The starting design is a helical minibinder of 90 residues that lays its third, fourth and fifth helices against a largely helical surface of the Aureobasidium nucleotide excision repair protein MMS19. All structures and binding effects described here are inferred by computation, not measured.

Target sequence, possibly a single domain of the protein: MSDIQLYLVEADKNKDEARRLAARSAAALANGDLKLVELIENAGEYINHEDATMRIKSLSYLADVLEQVAPKVLKGQQRNLLCGFILTRVSDDSEGTGHCARALMALERLGKWDSDTAANIANTWVIPVQLGSEARD

Starting binder sequence: MYEYIIKRLEELKEEVENERLKEIIEEAIEAIKNGDKEKLRELVYELLDMPVSKSPLKKKVEEIAPLLMFAMVGGDKEAEKYTEILRKRR

The middle of the interface is hydrophobic. Binder Leu48, Pro66 and Met69 gather around target Leu81, binder Phe70 lies against target Phe85 and Thr88, and binder Val73 sits over target Ile40 and Gly44. Salt bridges line the rim, where binder Arg41, Lys58, Lys59 and Glu78 pair with target Glu41, Asp114, Asp116 and Arg89, respectively. Each variant is built on the template, meaning the best design so far, and compared with it. All substitutions are in the binder.

The first variant combines p.Glu62Lys in helix 4 with p.Leu86Tyr in helix 5, and is expected to be a weaker binder. Lysine removes a negative charge close to target Asp114 and Asp116, but gives up the glutamate's hydrogen bond to target Asn80. The salt bridge from binder Lys59 also goes, and the new tyrosine finds no lasting partner. These losses may outweigh any relief of repulsion, though neither substitution is tested alone.

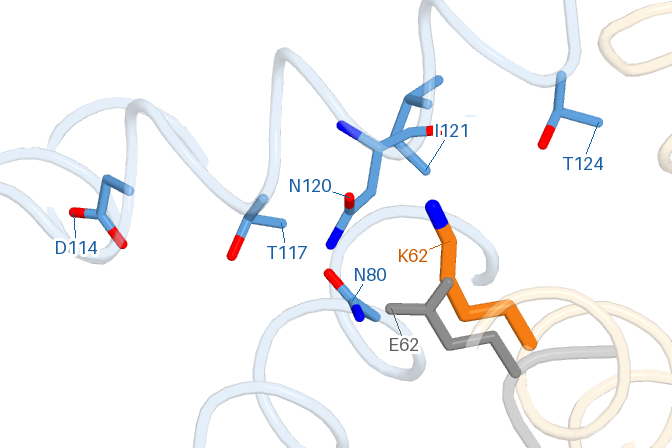
The p.Glu62Lys site, with the old side chain in gray, the new one in orange, and target residues including Asn80 and Asp114 in blue. Each close-up shows one of several predicted models, with close polar atoms joined by dashes; the description keeps to bonds found in a majority of the models.

In helix 4, p.Met69Val is predicted to destabilize the complex. Methionine reaches target Ile40 and Leu81, whereas with valine the binder cannot be placed reliably. A short, branched side chain probably fails to span that distance.

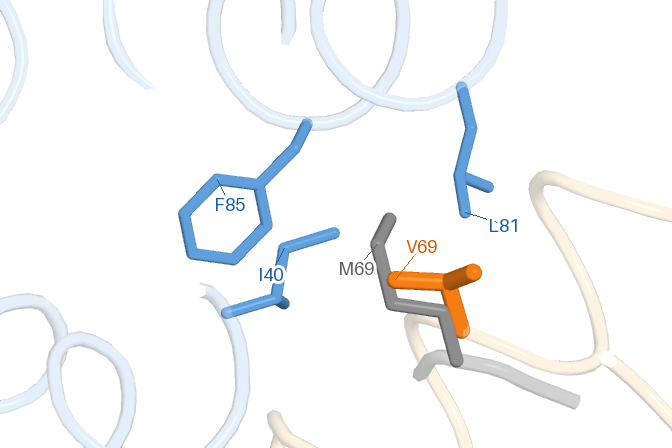
The p.Met69Val variant laid onto the template's pose, beside target Ile40, Leu81 and Phe85.

With p.Leu48His in helix 3, a much weaker binder is expected. Leucine nestles against target Gln77, Gln78 and Leu81, and its backbone hydrogen-bonds to Gln77. The variant has no dependable docking arrangement, suggesting that a flat, polar ring suits this spot poorly.

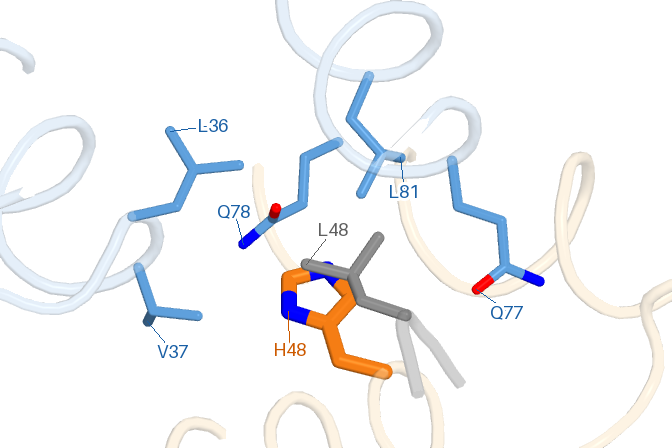
A close view of p.Leu48His near target Gln77, Gln78 and Leu81.

Together, p.Val44Thr in helix 3 and p.Lys81Arg in helix 5 are predicted to destabilize the complex. Threonine still touches target Val37, while arginine keeps the lysine's contacts with target Thr88 and adds a hydrogen bond to target Ser91. The contacts do not explain the decline, although placing a hydroxyl against a hydrophobic side chain could carry a cost.

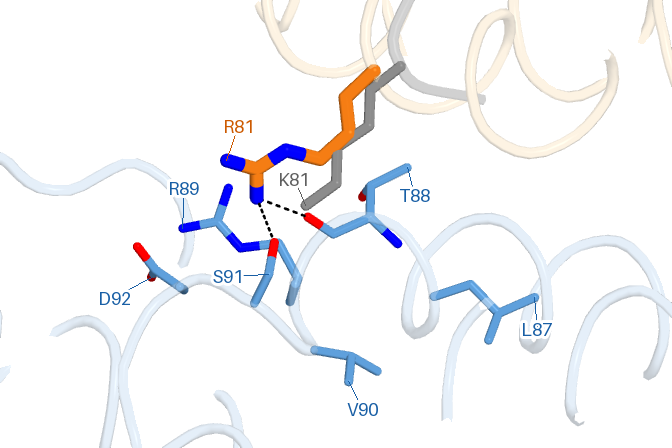
The p.Lys81Arg substitution among target residues including Thr88 and Ser91.

Pairing p.Leu48Asn with p.Arg90Leu, at the binder's C terminus, is predicted to destabilize the complex severely. No trustworthy binding geometry emerges. Since the terminal arginine has no persistent contact to lose, the likelier cause is the short, polar asparagine facing target Leu81, but the pair does not isolate it.

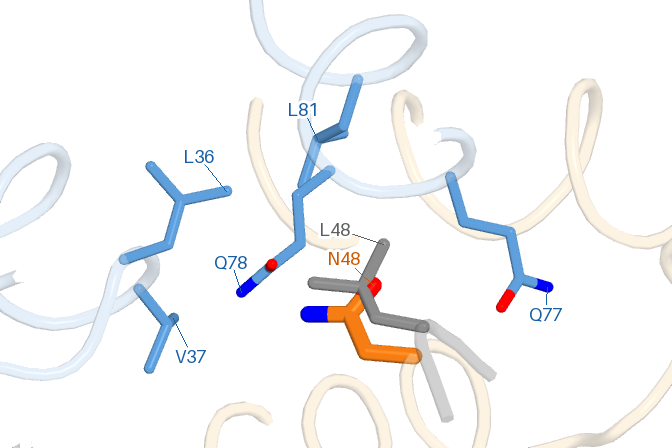
Target Val37, Gln77, Gln78 and Leu81 around p.Leu48Asn.

On its own, p.Leu48Gln is expected to give a far weaker binder. Glutamine is long enough to cover leucine's reach, yet the binder's placement becomes uncertain here too. Taken with histidine and asparagine, this points to a need for nonpolar surface against target Leu81.

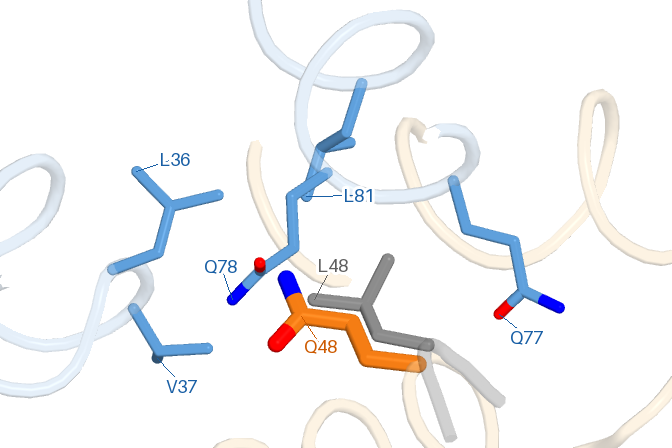
The p.Leu48Gln site facing target Gln77, Gln78 and Leu81.

Toward the end of helix 4, p.Val73His is predicted to destabilize the complex greatly. Valine rests on target Ile40 and Gly44, with its backbone hydrogen-bonded to target Asn48. Glycine lets a neighboring helix approach closely, so a bulky ring may simply not fit, though the variant gives no reliable structure in which to check.

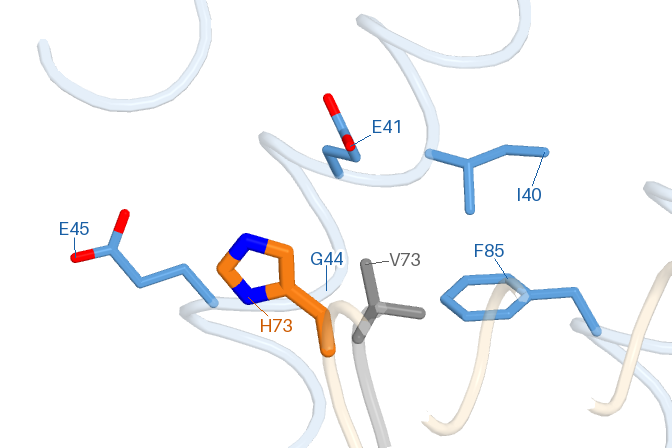
A close view of p.Val73His with target Ile40, Gly44 and Phe85.

A much weaker binder is expected from p.Ala65Val, also in helix 4. Alanine only grazes target Leu81, and with valine there is no convincing docked model. The added methyl groups may crowd the packing, and valine is also less comfortable in a helix. A light contact need not mean spare room.

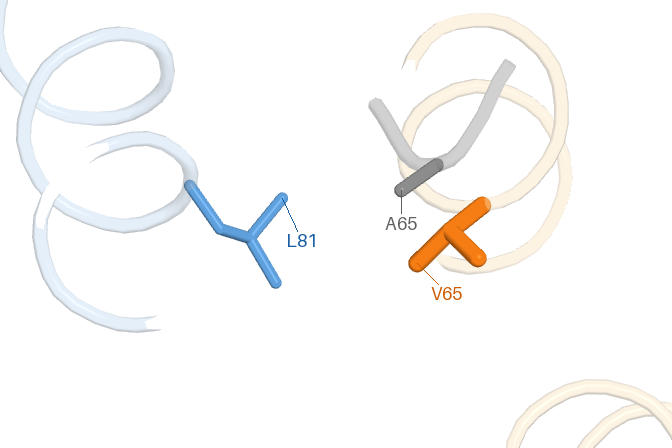
The p.Ala65Val substitution next to target Leu81.

The helix 4 substitution p.Phe70His is predicted to stabilize the complex greatly, and this variant becomes the template. Histidine lies against target Phe85 and Thr88 just as phenylalanine does, so the local contacts do not account for the gain. Elsewhere, binder Leu48 trades target Gln77 for Leu36 and Val37, and binder Arg41 adds packing against target Glu41. The smaller, more polar ring may let the whole binder seat better.

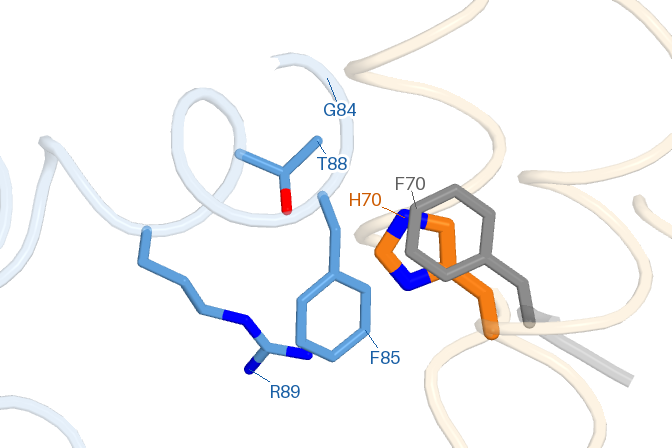
Target Gly84, Phe85, Thr88 and Arg89 around p.Phe70His.

On this new template, p.Val73Ala is expected to make a far weaker binder. Valine here touches target Gly44, Ile47 and Phe85. Alanine keeps Phe85 and the backbone hydrogen bond to target Asn48, but exchanges the other partners for target Ile40, and the packing just gained by binder Arg41 and Leu48 disappears. A lone methyl group probably underfills the site.

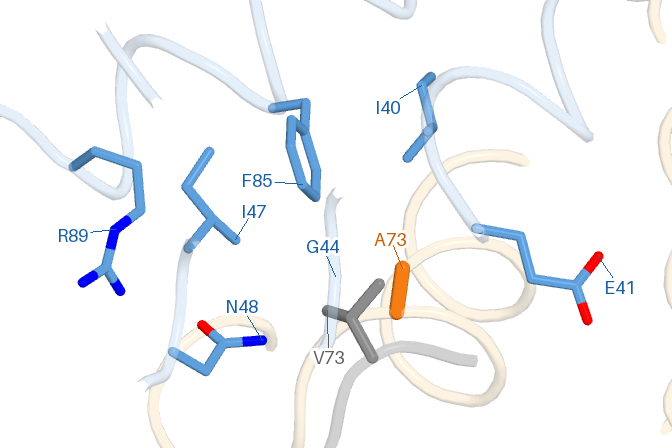
The p.Val73Ala site with target Ile40, Gly44, Ile47, Asn48 and Phe85.

Introducing p.Pro66Asn into helix 4 is predicted to stabilize the complex, and it is carried forward with His70. Asparagine preserves proline's contact with target Leu81, adds target Gly84, and hydrogen-bonds to the backbone of target Phe85. The backbone of binder Leu47 gains a hydrogen bond to target Gln77, while binder Leu48 returns to Gln77 at the expense of other contacts. The benefit may come from the new polar bonds, from relieving the helix of a proline, or from both.

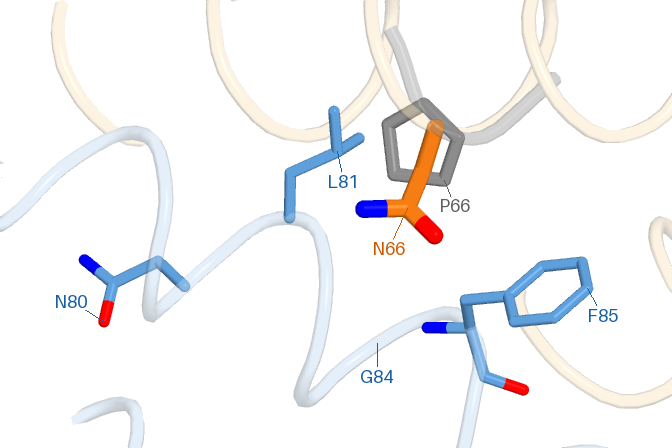
A close view of p.Pro66Asn beside target Asn80, Leu81, Gly84 and Phe85.

In helix 5, p.Lys88Arg leaves predicted stability about the same and is not kept. Lysine merely brushes target Asn123, whereas arginine settles against it. Extra contact from a flexible side chain at the rim seems to be worth little.

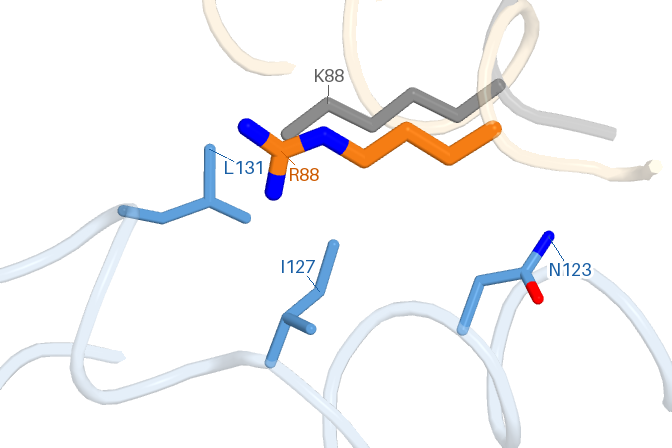
The p.Lys88Arg substitution near target Asn123, Ile127 and Leu131.

A large destabilization is predicted for p.Val73Gly. In the current template, valine meets target Glu41, Gly44 and Phe85, and without its side chain the binder finds no well-defined position. Glycine removes that packing and may loosen the helix as well.

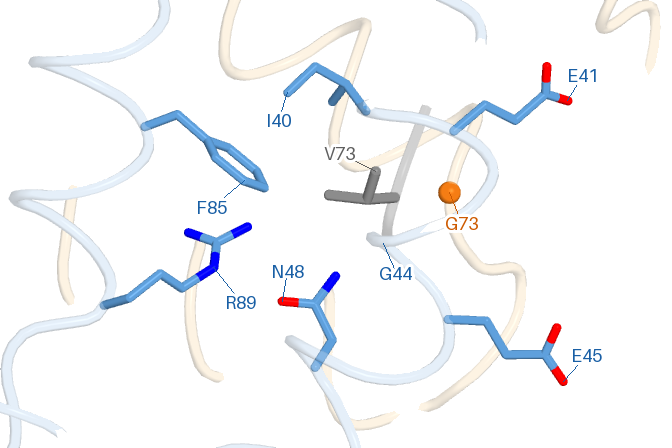
Target Glu41, Gly44, Asn48 and Phe85 around p.Val73Gly.

The variant carrying p.Tyr45Glu in helix 3 and p.Lys59Arg in helix 4 is expected to be a stronger binder, and both substitutions join the template. Glutamate gives up most of tyrosine's contact with target Lys35 and Val37, and binder Lys81 loses its hydrogen bond to the backbone of target Thr88. Arginine, however, forms a salt bridge with target Asp116, which the preceding template's lysine only leans against. That bridge is a plausible source of the gain, but a negative charge near target Lys35 could also help, so the credit cannot be assigned.

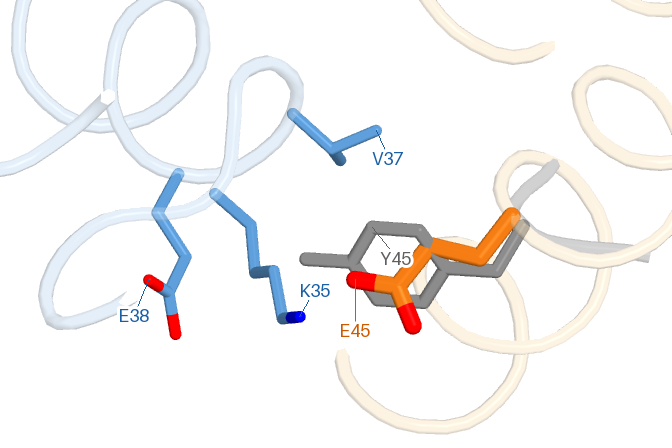
The p.Tyr45Glu site with target Lys35, Val37 and Glu38.

Placing p.Lys37Phe in helix 3 is predicted to destabilize the complex. Both side chains only skim target Glu41, so direct contacts offer no explanation. Lysine may supply a longer-range attraction to that glutamate, which a phenyl ring cannot.

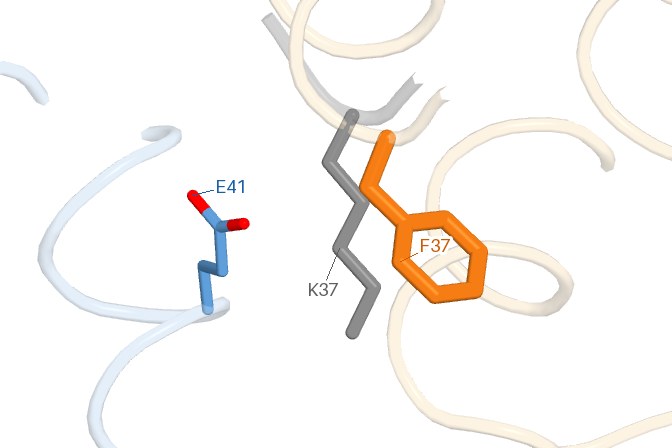
A close view of p.Lys37Phe and target Glu41.

A weaker binder is expected when p.Glu45Trp is combined with p.Met50His, in the loop after helix 3. Tryptophan rests against target Lys35, but histidine loses methionine's faint contact with target Gln77, and the backbone hydrogen bond from binder Leu47 to that glutamine goes too. Added bulk at the edge apparently does not compensate, though either substitution could be responsible.

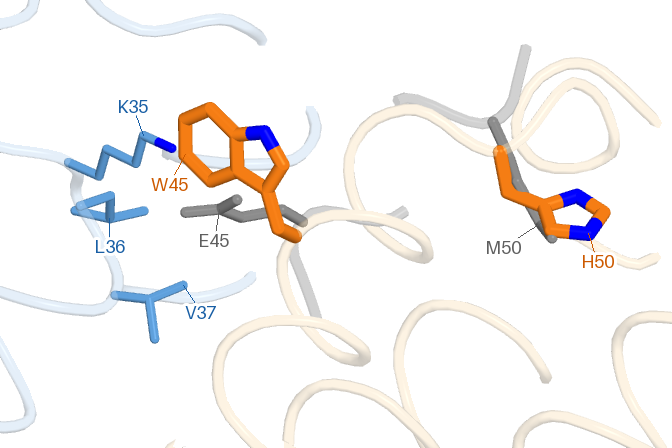
The p.Glu45Trp and p.Met50His substitutions with target Lys35, Leu36 and Val37.

Tried on the template that now includes Glu45 and Arg59, p.Lys88Arg is expected to make no appreciable difference to binding and is left out. Arginine turns a glancing touch on target Asn123 into packing plus a hydrogen bond from its own backbone, and binder Glu45 gains contact with target Val37. As before, more peripheral contact does not translate into a better design.

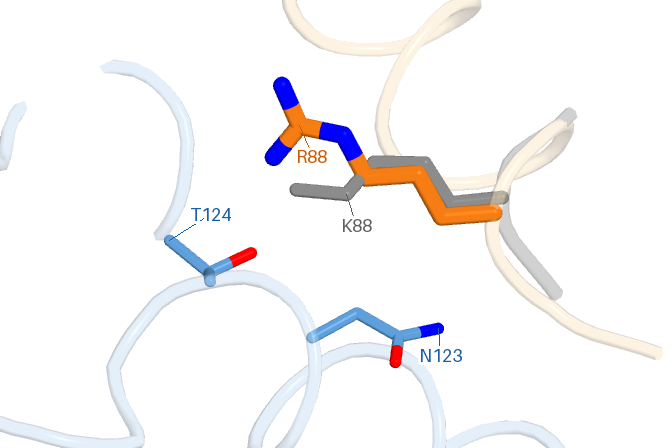
Target Asn123 and Thr124 beside p.Lys88Arg.

In helix 3, p.Leu47Gln is predicted to be roughly neutral, so the template keeps leucine. Both residues hydrogen-bond to target Gln77 through the binder's backbone, which probably explains why the side chain can change here so much more easily than at neighboring Leu48.

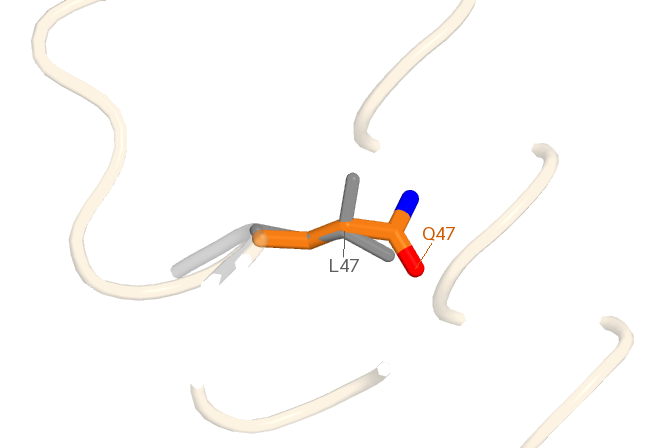
The p.Leu47Gln site, with no target residue near enough to be drawn.

With p.Val73Asn, the complex is predicted to be strongly destabilized. Asparagine retains target Gly44, Phe85 and Asn48 as partners, swaps target Ile40 for Glu41, and gains a backbone hydrogen bond to target Arg89. Meanwhile binder His70, Met72 and Leu47 lose their hold on target Phe85, Val37 and Gln77, respectively. A polar amide appears to be a poor replacement for valine's hydrocarbon, even at a similar size.

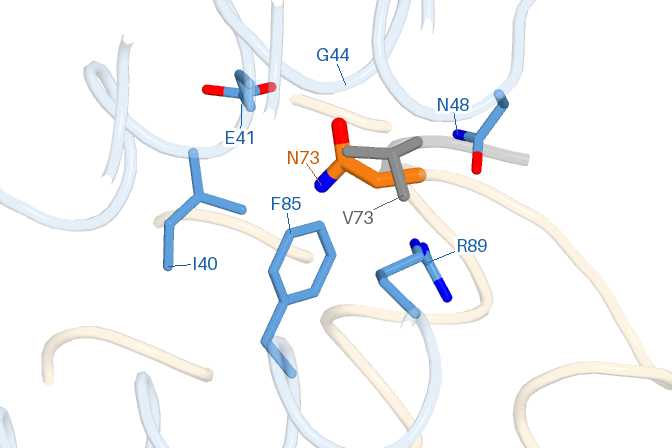
A close view of p.Val73Asn among target Ile40, Gly44, Asn48, Phe85 and Arg89.

The best design overall carries p.Tyr45Glu, p.Lys59Arg, p.Pro66Asn and p.Phe70His, and is expected to be a much stronger binder than the starting design, with a confidently modelled interface.

Its sequence is: MYEYIIKRLEELKEEVENERLKEIIEEAIEAIKNGDKEKLRELVEELLDMPVSKSPLKRKVEEIANLLMHAMVGGDKEAEKYTEILRKRR

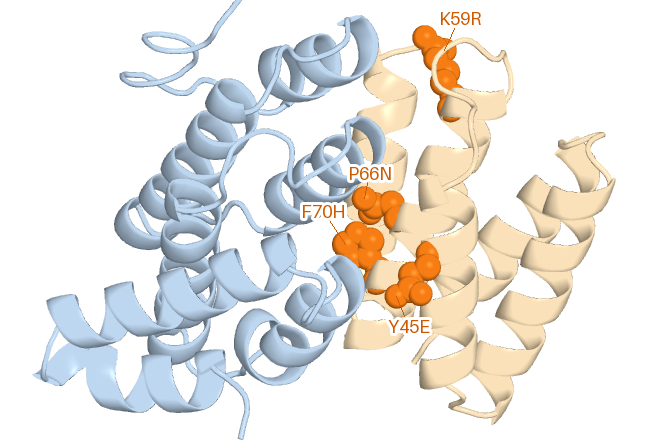
The whole final complex, with the target in pale blue, the binder in pale orange, and side chains that differ from the start as orange spheres.

Against this target, the predictions favor a closely fitted nonpolar core over target Val37, Ile40, Gly44, Leu81 and Phe85. On the binder, that means leucine at 48, the long reach of methionine at 69, a small alanine at 65, and valine at 73, where larger, smaller and polar replacements all fare much worse. Beside this core they favor compact polar side chains, with histidine at 70 giving the largest gain and asparagine at 66 adding to it. In the final model, binder His70 lies on target Phe85 and Thr88 and hydrogen-bonds to target Arg89, while binder Asn66 now bonds to the backbone of target Leu81.

Around the rim, the favored design complements the target's charges, with binder Arg41, Lys58 and Arg59 facing target Glu41, Asp114 and Asp116, and binder Glu78 facing target Arg89. Of these binder residues, only Arg59 is tested by substitution, and only together with Glu45. The predictions argue against polar residues at binder positions 48 and 73, valine at 65 or 69, and phenylalanine in place of Lys37, and they give little reward for extra contact at position 88.